# A nanobody against a cytochrome c biogenesis protein

The starting design is a 116-residue nanobody (VHH) modelled against a cytochrome c biogenesis protein from *Flavivirga eckloniae*.

Target: MLWFFIFGLQTVVAQMHKPVTWRTSVVQISDTEFDLIATSAIKIKWHMYSQQVPENGPQPTVFSFIKSNDFELVDTPREVGGKTKYDPVFDMRITYFERKAVFKQRIKIKNGNGFNVKGKVAFMACDDVRCIPPKYVDLRFDVPAISTETVVKVNTH

Starting design: EVQLVESGGGQVETGGSLRLSCQASGSLDSIEIMAWFRQRPGKEREFVATIRSKRNGTTYGSSVKGRFTISRDNAKSTVYLQMNSLKPEDTAVYYCYAFYDGEMSWGQGTQVTVSS

The predicted pose of the binder on its target:
Amino acid sequence: MLWFFIFGLQTVVAQMHKPVTWRTSVVQISDTEFDLIATSAIKIKWHMYSQQVPENGPQPTVFSFIKSNDFELVDTPREVGGKTKYDPVFDMRITYFERKAVFKQRIKIKNGNGFNVKGKVAFMACDDVRCIPPKYVDLRFDVPAISTETVVKVNTH
Amino acid sequence: EVQLVESGGGQVETGGSLRLSCQASGSLDSIEIMAWFRQRPGKEREFVATIRSKRNGTTYGSSVKGRFTISRDNAKSTVYLQMNSLKPEDTAVYYCYAFYDGEMSWGQGTQVTVSS
Repeated sequence: MLWFFIFGLQTVVAQMHKPVTWRTSVVQISDTEFDLIATSAIKIKWHMYSQQVPENGPQPTVFSFIKSNDFELVDTPREVGGKTKYDPVFDMRITYFERKAVFKQRIKIKNGNGFNVKGKVAFMACDDVRCIPPKYVDLRFDVPAISTETVVKVNTH
Repeated sequence: EVQLVESGGGQVETGGSLRLSCQASGSLDSIEIMAWFRQRPGKEREFVATIRSKRNGTTYGSSVKGRFTISRDNAKSTVYLQMNSLKPEDTAVYYCYAFYDGEMSWGQGTQVTVSS
């Protein structure tokens, strides 16, 4: 009887690997510019590929943002860190991240009213044994309002 | 949006061959990556093979390398998976995948059953 209690546990959550989770933040850089920051947490033994991978490599990390009249994108996202190592599955050297990856998208605001930016990230991640299927994650960035008084104080520095 | 339709699945004996097809809506030149994934019974979906549209770069999962070949026909907007020397462990639903312009599309899947 003690050997057969397992059925209830096996049906609940054991099927999902979530080796990569995302957080977003926003940092003001100047009177009119902000960085939209996407930070991934990557489980031990997993790695997530760079936005820049060799031709014939894995699917790269790709960001997209919904455009609006509130802002303009400045360049493409910059990534921080990453290590280039041999990947035996793809038989090449590939830049990837372990534990943490940070991506920064510069924007120039068109108004000081505060707004959100909607985006998504497509990414691929592998451990020593397998790769999960490529996934989207929806991203939200809340750009704060700026005040006229705050702008004046910044200009007097 | 790219729509993908798989065909060519079926039942085959161990050691046999099958060819899967995946027809895409629109030109393959606009699709950066085409791939096959499979889902074995009780397992998560796993990588099988990829092909880049513009350079014919291909990559294979270790369990199928040397037995499976991915190819494309741009005139027919179709990607193929030639599966040779099939084994019972190749039994799965095979899914076509496309990555283009930051978007992902999946086919509905086609069943491949390899009998002992």

Numbering is sequential along each chain. The binder's CDR3 lies against target Q59, V62, K120 and the stretch from P134 to Y136. CDR2 meets the target's E55 to P58 loop and F90, while the framework touches H17, P133 and P134. All structures and binding outcomes here come from computation, not experiment. Each mutant is made from the best design so far and compared with it.

## CDR3 and the target's strands

Is the mutant with Y to W at position 97 predicted to bind better?

Result: No, far worse. Binder Y97 hydrogen-bonds to target Q59 and rests against P134. Tryptophan is bulkier and lacks the hydroxyl, and the mutant has no reliable modelled placement.

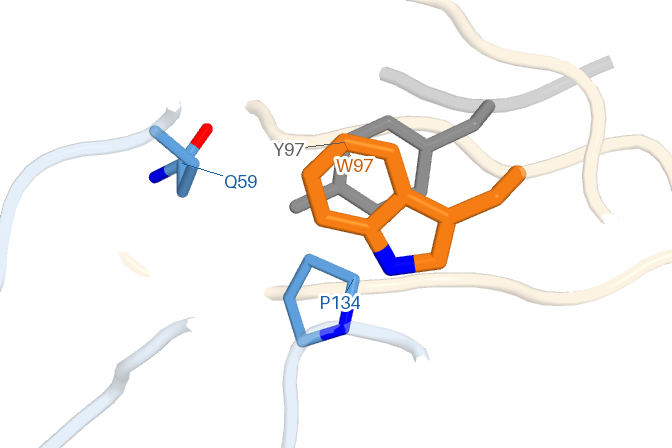
Y to W at position 97 beside target Q59 and P134, with the old side chain gray, the new one orange and target residues blue. Throughout, dashed lines are the polar contacts of just the one model drawn; only those that persist from model to model count as bonds in the text.

Is F to W at position 99 bad news for predicted binding?

Result: Yes, it is bad news. Both rings touch target Q59 and V62, but binder G102 loses its backbone hydrogen bond to target Y136. The larger ring may shift CDR3 in this setting.

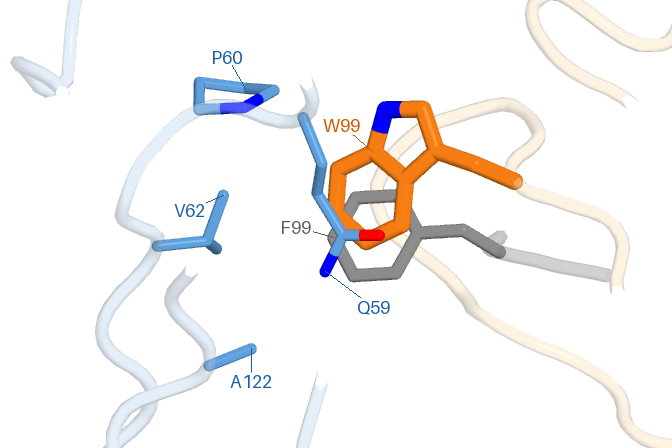
F to W at position 99, with target Q59, V62 and A122.

Judge M to S at position 104: does predicted binding drop?

Result: Yes, steeply. Binder M104 lies along target P134, K135 and Y136, with a backbone hydrogen bond to Y136. Serine is probably too short to cover this surface, and the docking becomes uncertain.

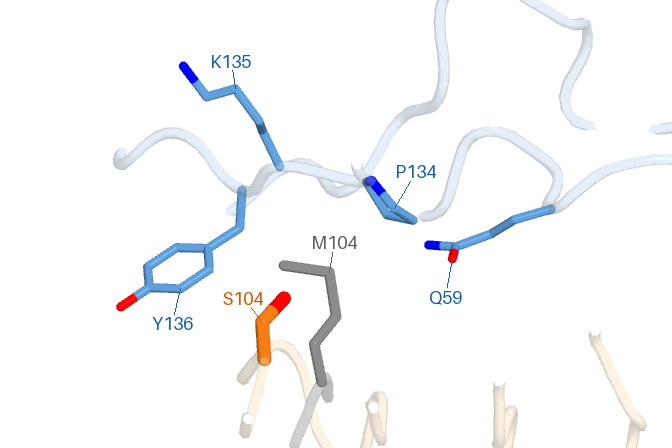
M to S at position 104, with target P134, K135 and Y136.

How does G to W at position 102 alter the modelled interaction?

Result: It is greatly diminished. The backbone of binder G102 bonds to target Y136. With tryptophan no dependable complex emerges, perhaps because a rigid double ring cannot fit here.

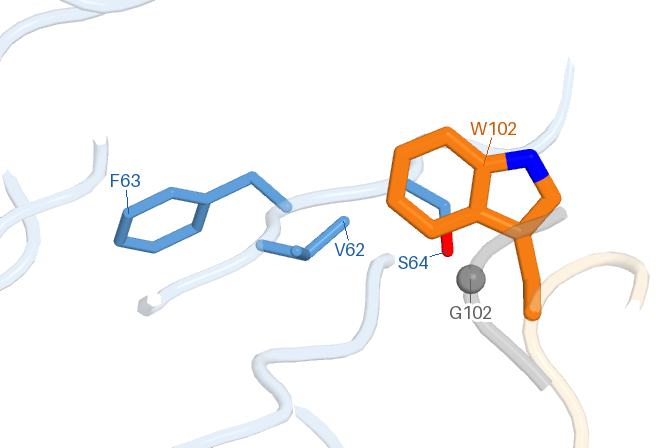
G to W at position 102, with target V62, F63 and S64.

## CDR2 and the target's loops

Going by predicted binding, would I regret ordering T to S at position 59?

Result: No, binding improves, and the mutation is kept. Serine retains the contact with target F90 and adds a hydrogen bond to the N56 backbone, perhaps because losing a methyl frees its hydroxyl to turn. Binder E44, F47 and R52 also gain contacts with target H17, F90 and E55, respectively.

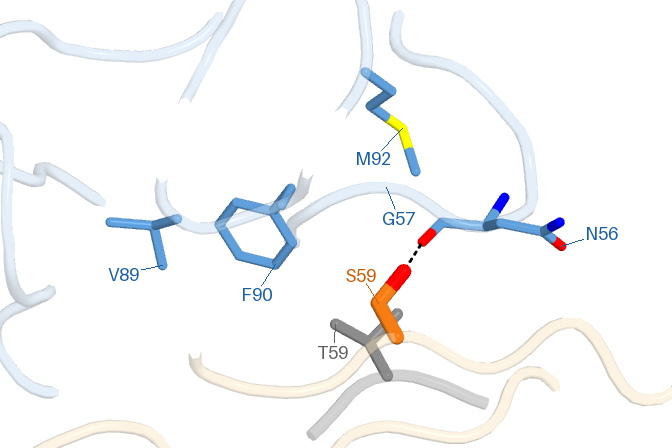
T to S at position 59, with target N56 and F90.

Is the mutant with G to K at position 57, Y to N at 97 and F to T at 99 predicted to bind better?

Result: No, far worse, with no trustworthy placement. Binder G57 only grazes target N56, whereas the two rings together cover target Q59, V62, A122 and P134. Losing them is a plausible cause, but no mutation is isolated.

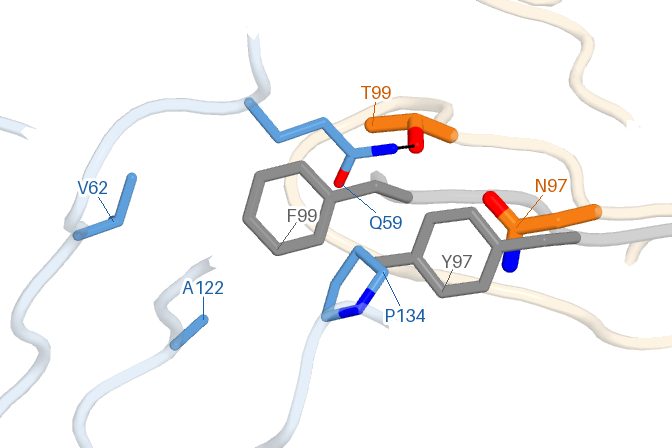
Y to N at position 97 and F to T at 99, with target Q59, V62, A122 and P134.

## CDR3 around target V62 and Y136

Is G to K at position 102 bad news for predicted binding?

Result: No, it is good news, and lysine is carried forward. Glycine by now only brushes target K120 and Y136. Lysine lies against V62 and S64, hydrogen-bonds to the F63 backbone and restores the backbone bond to Y136. Its flexible chain may fit where tryptophan cannot, apparently outweighing contacts lost by binder R52 and R55.

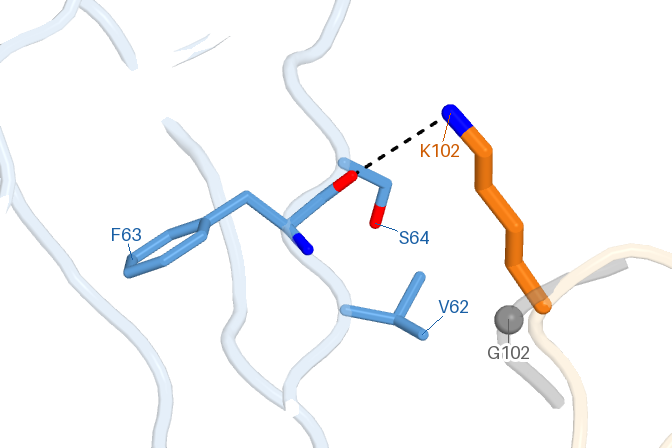
G to K at position 102, with target V62, F63 and S64.

Judge F to Y at position 99: does predicted binding drop?

Result: Yes, sharply. Phenylalanine touches target Q59, V62 and A122, but tyrosine keeps only Q59, and binder E103 loses a hydrogen bond to target Y136. A hydroxyl probably suits the nonpolar V62 and A122 patch poorly.

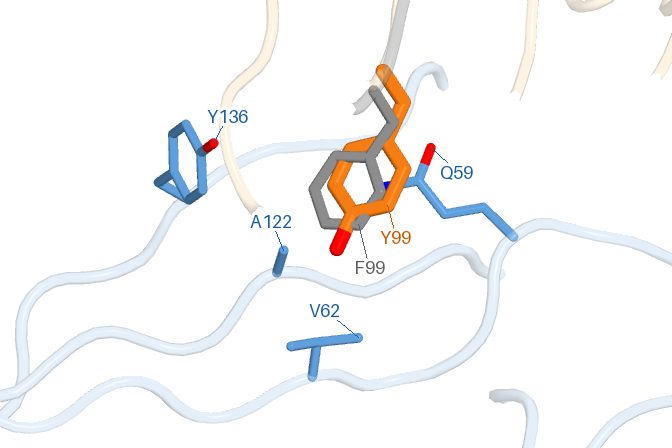
F to Y at position 99, with target Q59, V62 and A122.

How does M to W at position 104 alter the modelled interaction?

Result: It is greatly diminished. Methionine now reaches target A122 as well as P134 to Y136. The tryptophan mutant finds no convincing fit, suggesting limited room.

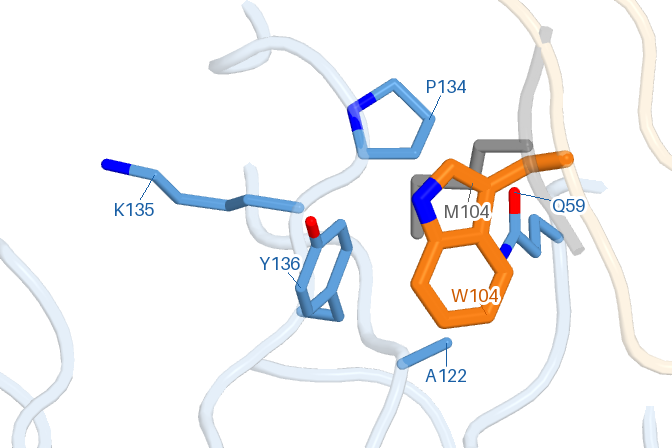
M to W at position 104, with target A122, P134, K135 and Y136.

Going by predicted binding, would I regret ordering E to D at position 103?

Result: Probably, as binding gets worse. Aspartate keeps the hydrogen bonds to target Y136 but loses the salt bridge to K120, presumably because it is shorter. Binder F47 and M104 also lose contacts with target C131 and A122, respectively.

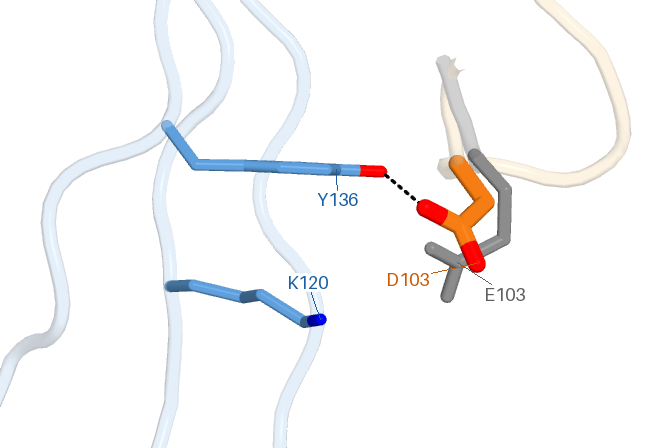
E to D at position 103, with target K120 and Y136.

Is the mutant with M to F at position 104 predicted to bind better?

Result: No, far worse, and its position on the target is unresolved. Phenylalanine is hydrophobic too, but probably cannot bend along target P134 to Y136 as methionine does.

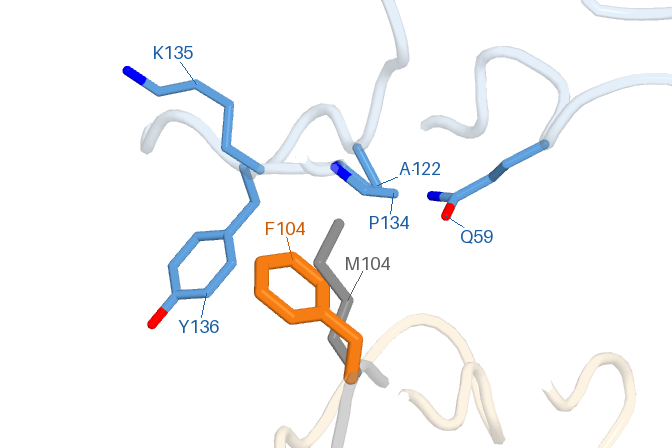
M to F at position 104, with target A122, P134, K135 and Y136.

## CDR2 and CDR3 on either side of target Q59

Is combining T to S at position 58, Y to F at 97 and F to S at 99 bad news for predicted binding?

Result: Yes, very bad news, with no reliable docking. Binder T58 hardly meets target N56. The other mutations remove the hydroxyl available to target Q59 and the ring covering V62 and A122, and either loss could matter.

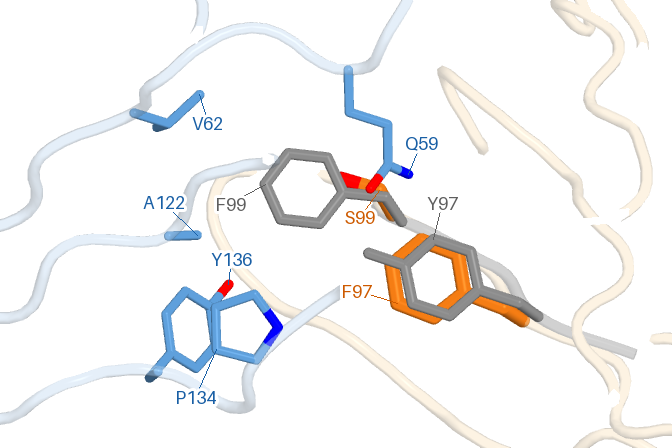
Y to F at position 97 and F to S at 99, with target Q59, V62, A122 and P134.

Judge S to Y at position 59: does predicted binding drop?

Result: Yes, heavily. Tyrosine touches target V89, F90 and D91 and bonds to their backbone, but gives up the bond to N56. Binder E44, F47 and M104 all lose contacts, suggesting that the large ring displaces the nanobody.

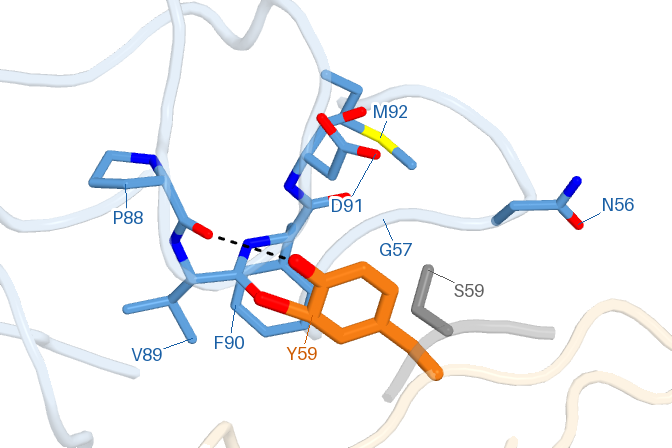
S to Y at position 59, with target N56, V89, F90 and D91.

How do R to T at position 52, K to E at 102 and M to F at 104 together alter the modelled interaction?

Result: It is greatly diminished, leaving no credible complex. The replaced residues engage target E55, V62 to S64, and P134 to Y136. Phenylalanine at 104 already does this badly alone, so the other mutations cannot be judged.

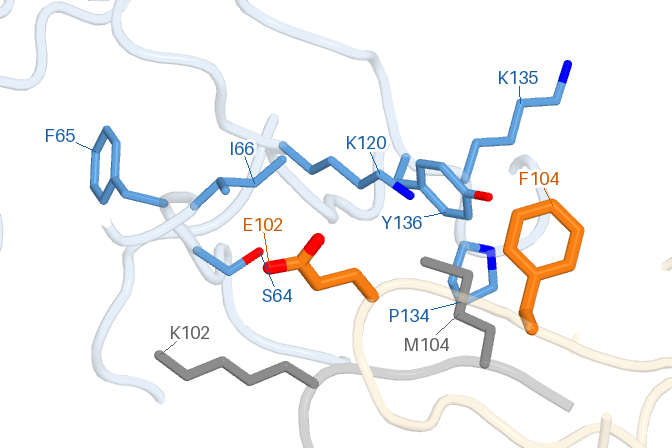
K to E at position 102 and M to F at 104, with target S64, K120, P134 and Y136.

Going by predicted binding, would I regret ordering R to S at position 55?

Result: No, binding improves, and serine stays. Binder R55, which began with a salt bridge to target E55, now scarcely reaches it. Serine sits against E55, and binder R52 regains a hydrogen bond to the target P58 backbone. The smaller residue may let the loops settle together.

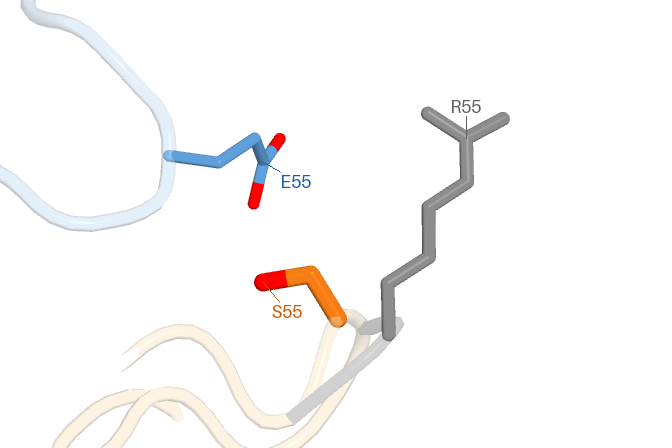
R to S at position 55, with target E55.

Is the mutant with S to G at position 53, G to A at 57 and F to W at 99 predicted to bind better?

Result: No, comparably, so it is not kept. Binder position 53 makes no lasting contact either way. Alanine touches target E55 and N56, and tryptophan adds Y136, while binder E44 loses target M16. Gains and losses may cancel.

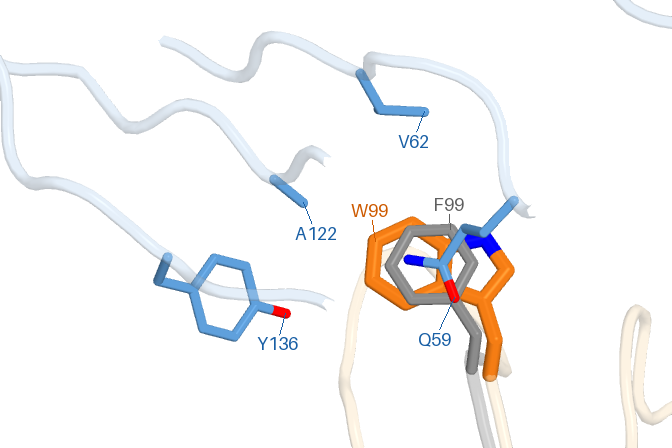
F to W at position 99, with target Q59, V62, A122 and Y136.

Is combining T to N at position 50, R to Y at 52 and F to W at 99 bad news for predicted binding?

Result: No, it is good news, and all three are kept. Asparagine bonds to the backbone of target G57, which threonine only skims. Tyrosine gives up arginine's salt bridge to E55 but lies along E55 to G57 and still bonds to the P58 backbone. Tryptophan adds Y136, and binder S55 gains a bond to the target E55 backbone. The credit belongs to the combination, especially as tryptophan alone is predicted worse in the starting design.

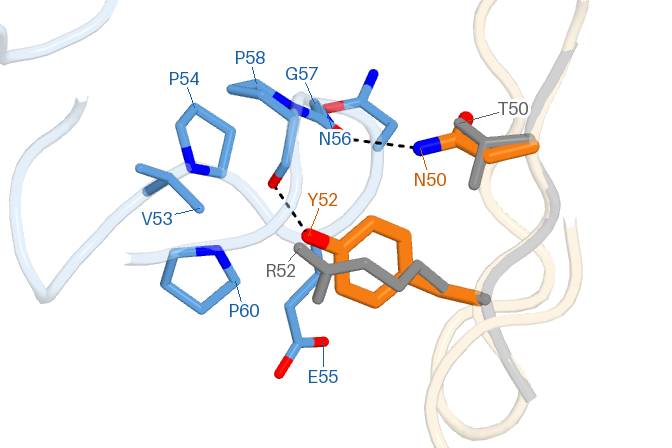
T to N at position 50 and R to Y at 52, with target E55, N56, G57 and P58.

Judge W to Y at position 99: does predicted binding drop?

Result: Yes, it drops. Tyrosine again keeps only target Q59, losing V62, A122 and Y136, and binder M104 loses its backbone bond to Y136. A new bond from binder Y52 to target G57 apparently does not compensate.

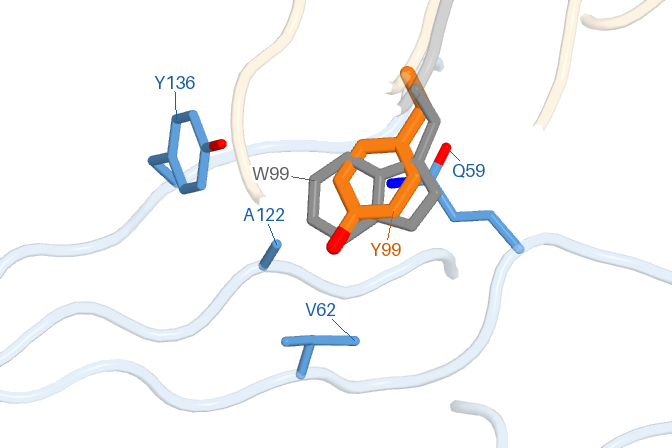
W to Y at position 99, with target Q59, V62, A122 and Y136.

## The whole interface

The best design carries N50, Y52, S55, S59, W99 and K102. It is predicted to bind far better than the start, with a confidently modelled interface.

Final design: EVQLVESGGGQVETGGSLRLSCQASGSLDSIEIMAWFRQRPGKEREFVANIYSKSNGTSYGSSVKGRFTISRDNAKSTVYLQMNSLKPEDTAVYYCYAWYDKEMSWGQGTQVTVSS

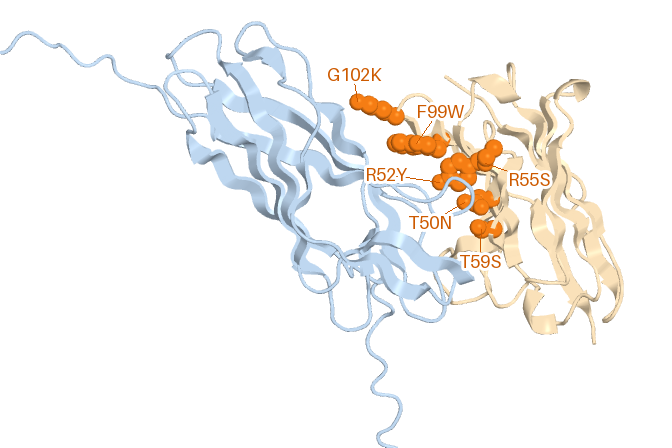
The final complex, with the target pale blue, the binder pale orange and the changed side chains as orange spheres.

In CDR3, the predictions favor Y97 against target Q59 and P134, flexible M104 along P134 to Y136, and F or W at 99 over V62 and A122, with tryptophan depending on its surroundings. They favor lysine at 102 to reach the target F63 backbone, and glutamate over aspartate at 103, although its salt bridge is absent from the final model.

In CDR2, they favor hydrogen bonds to the backbone of target E55 to P58, from small serines at 55 and 59 and from N50 and Y52, a pair tested only alongside W99. The unchanged framework supports the fit at target H17, F90, C131 and P133.

The predictions argue against tyrosine at binder positions 59 and 99, tryptophan at 97 and 102, and either serine or a bulky ring at 104.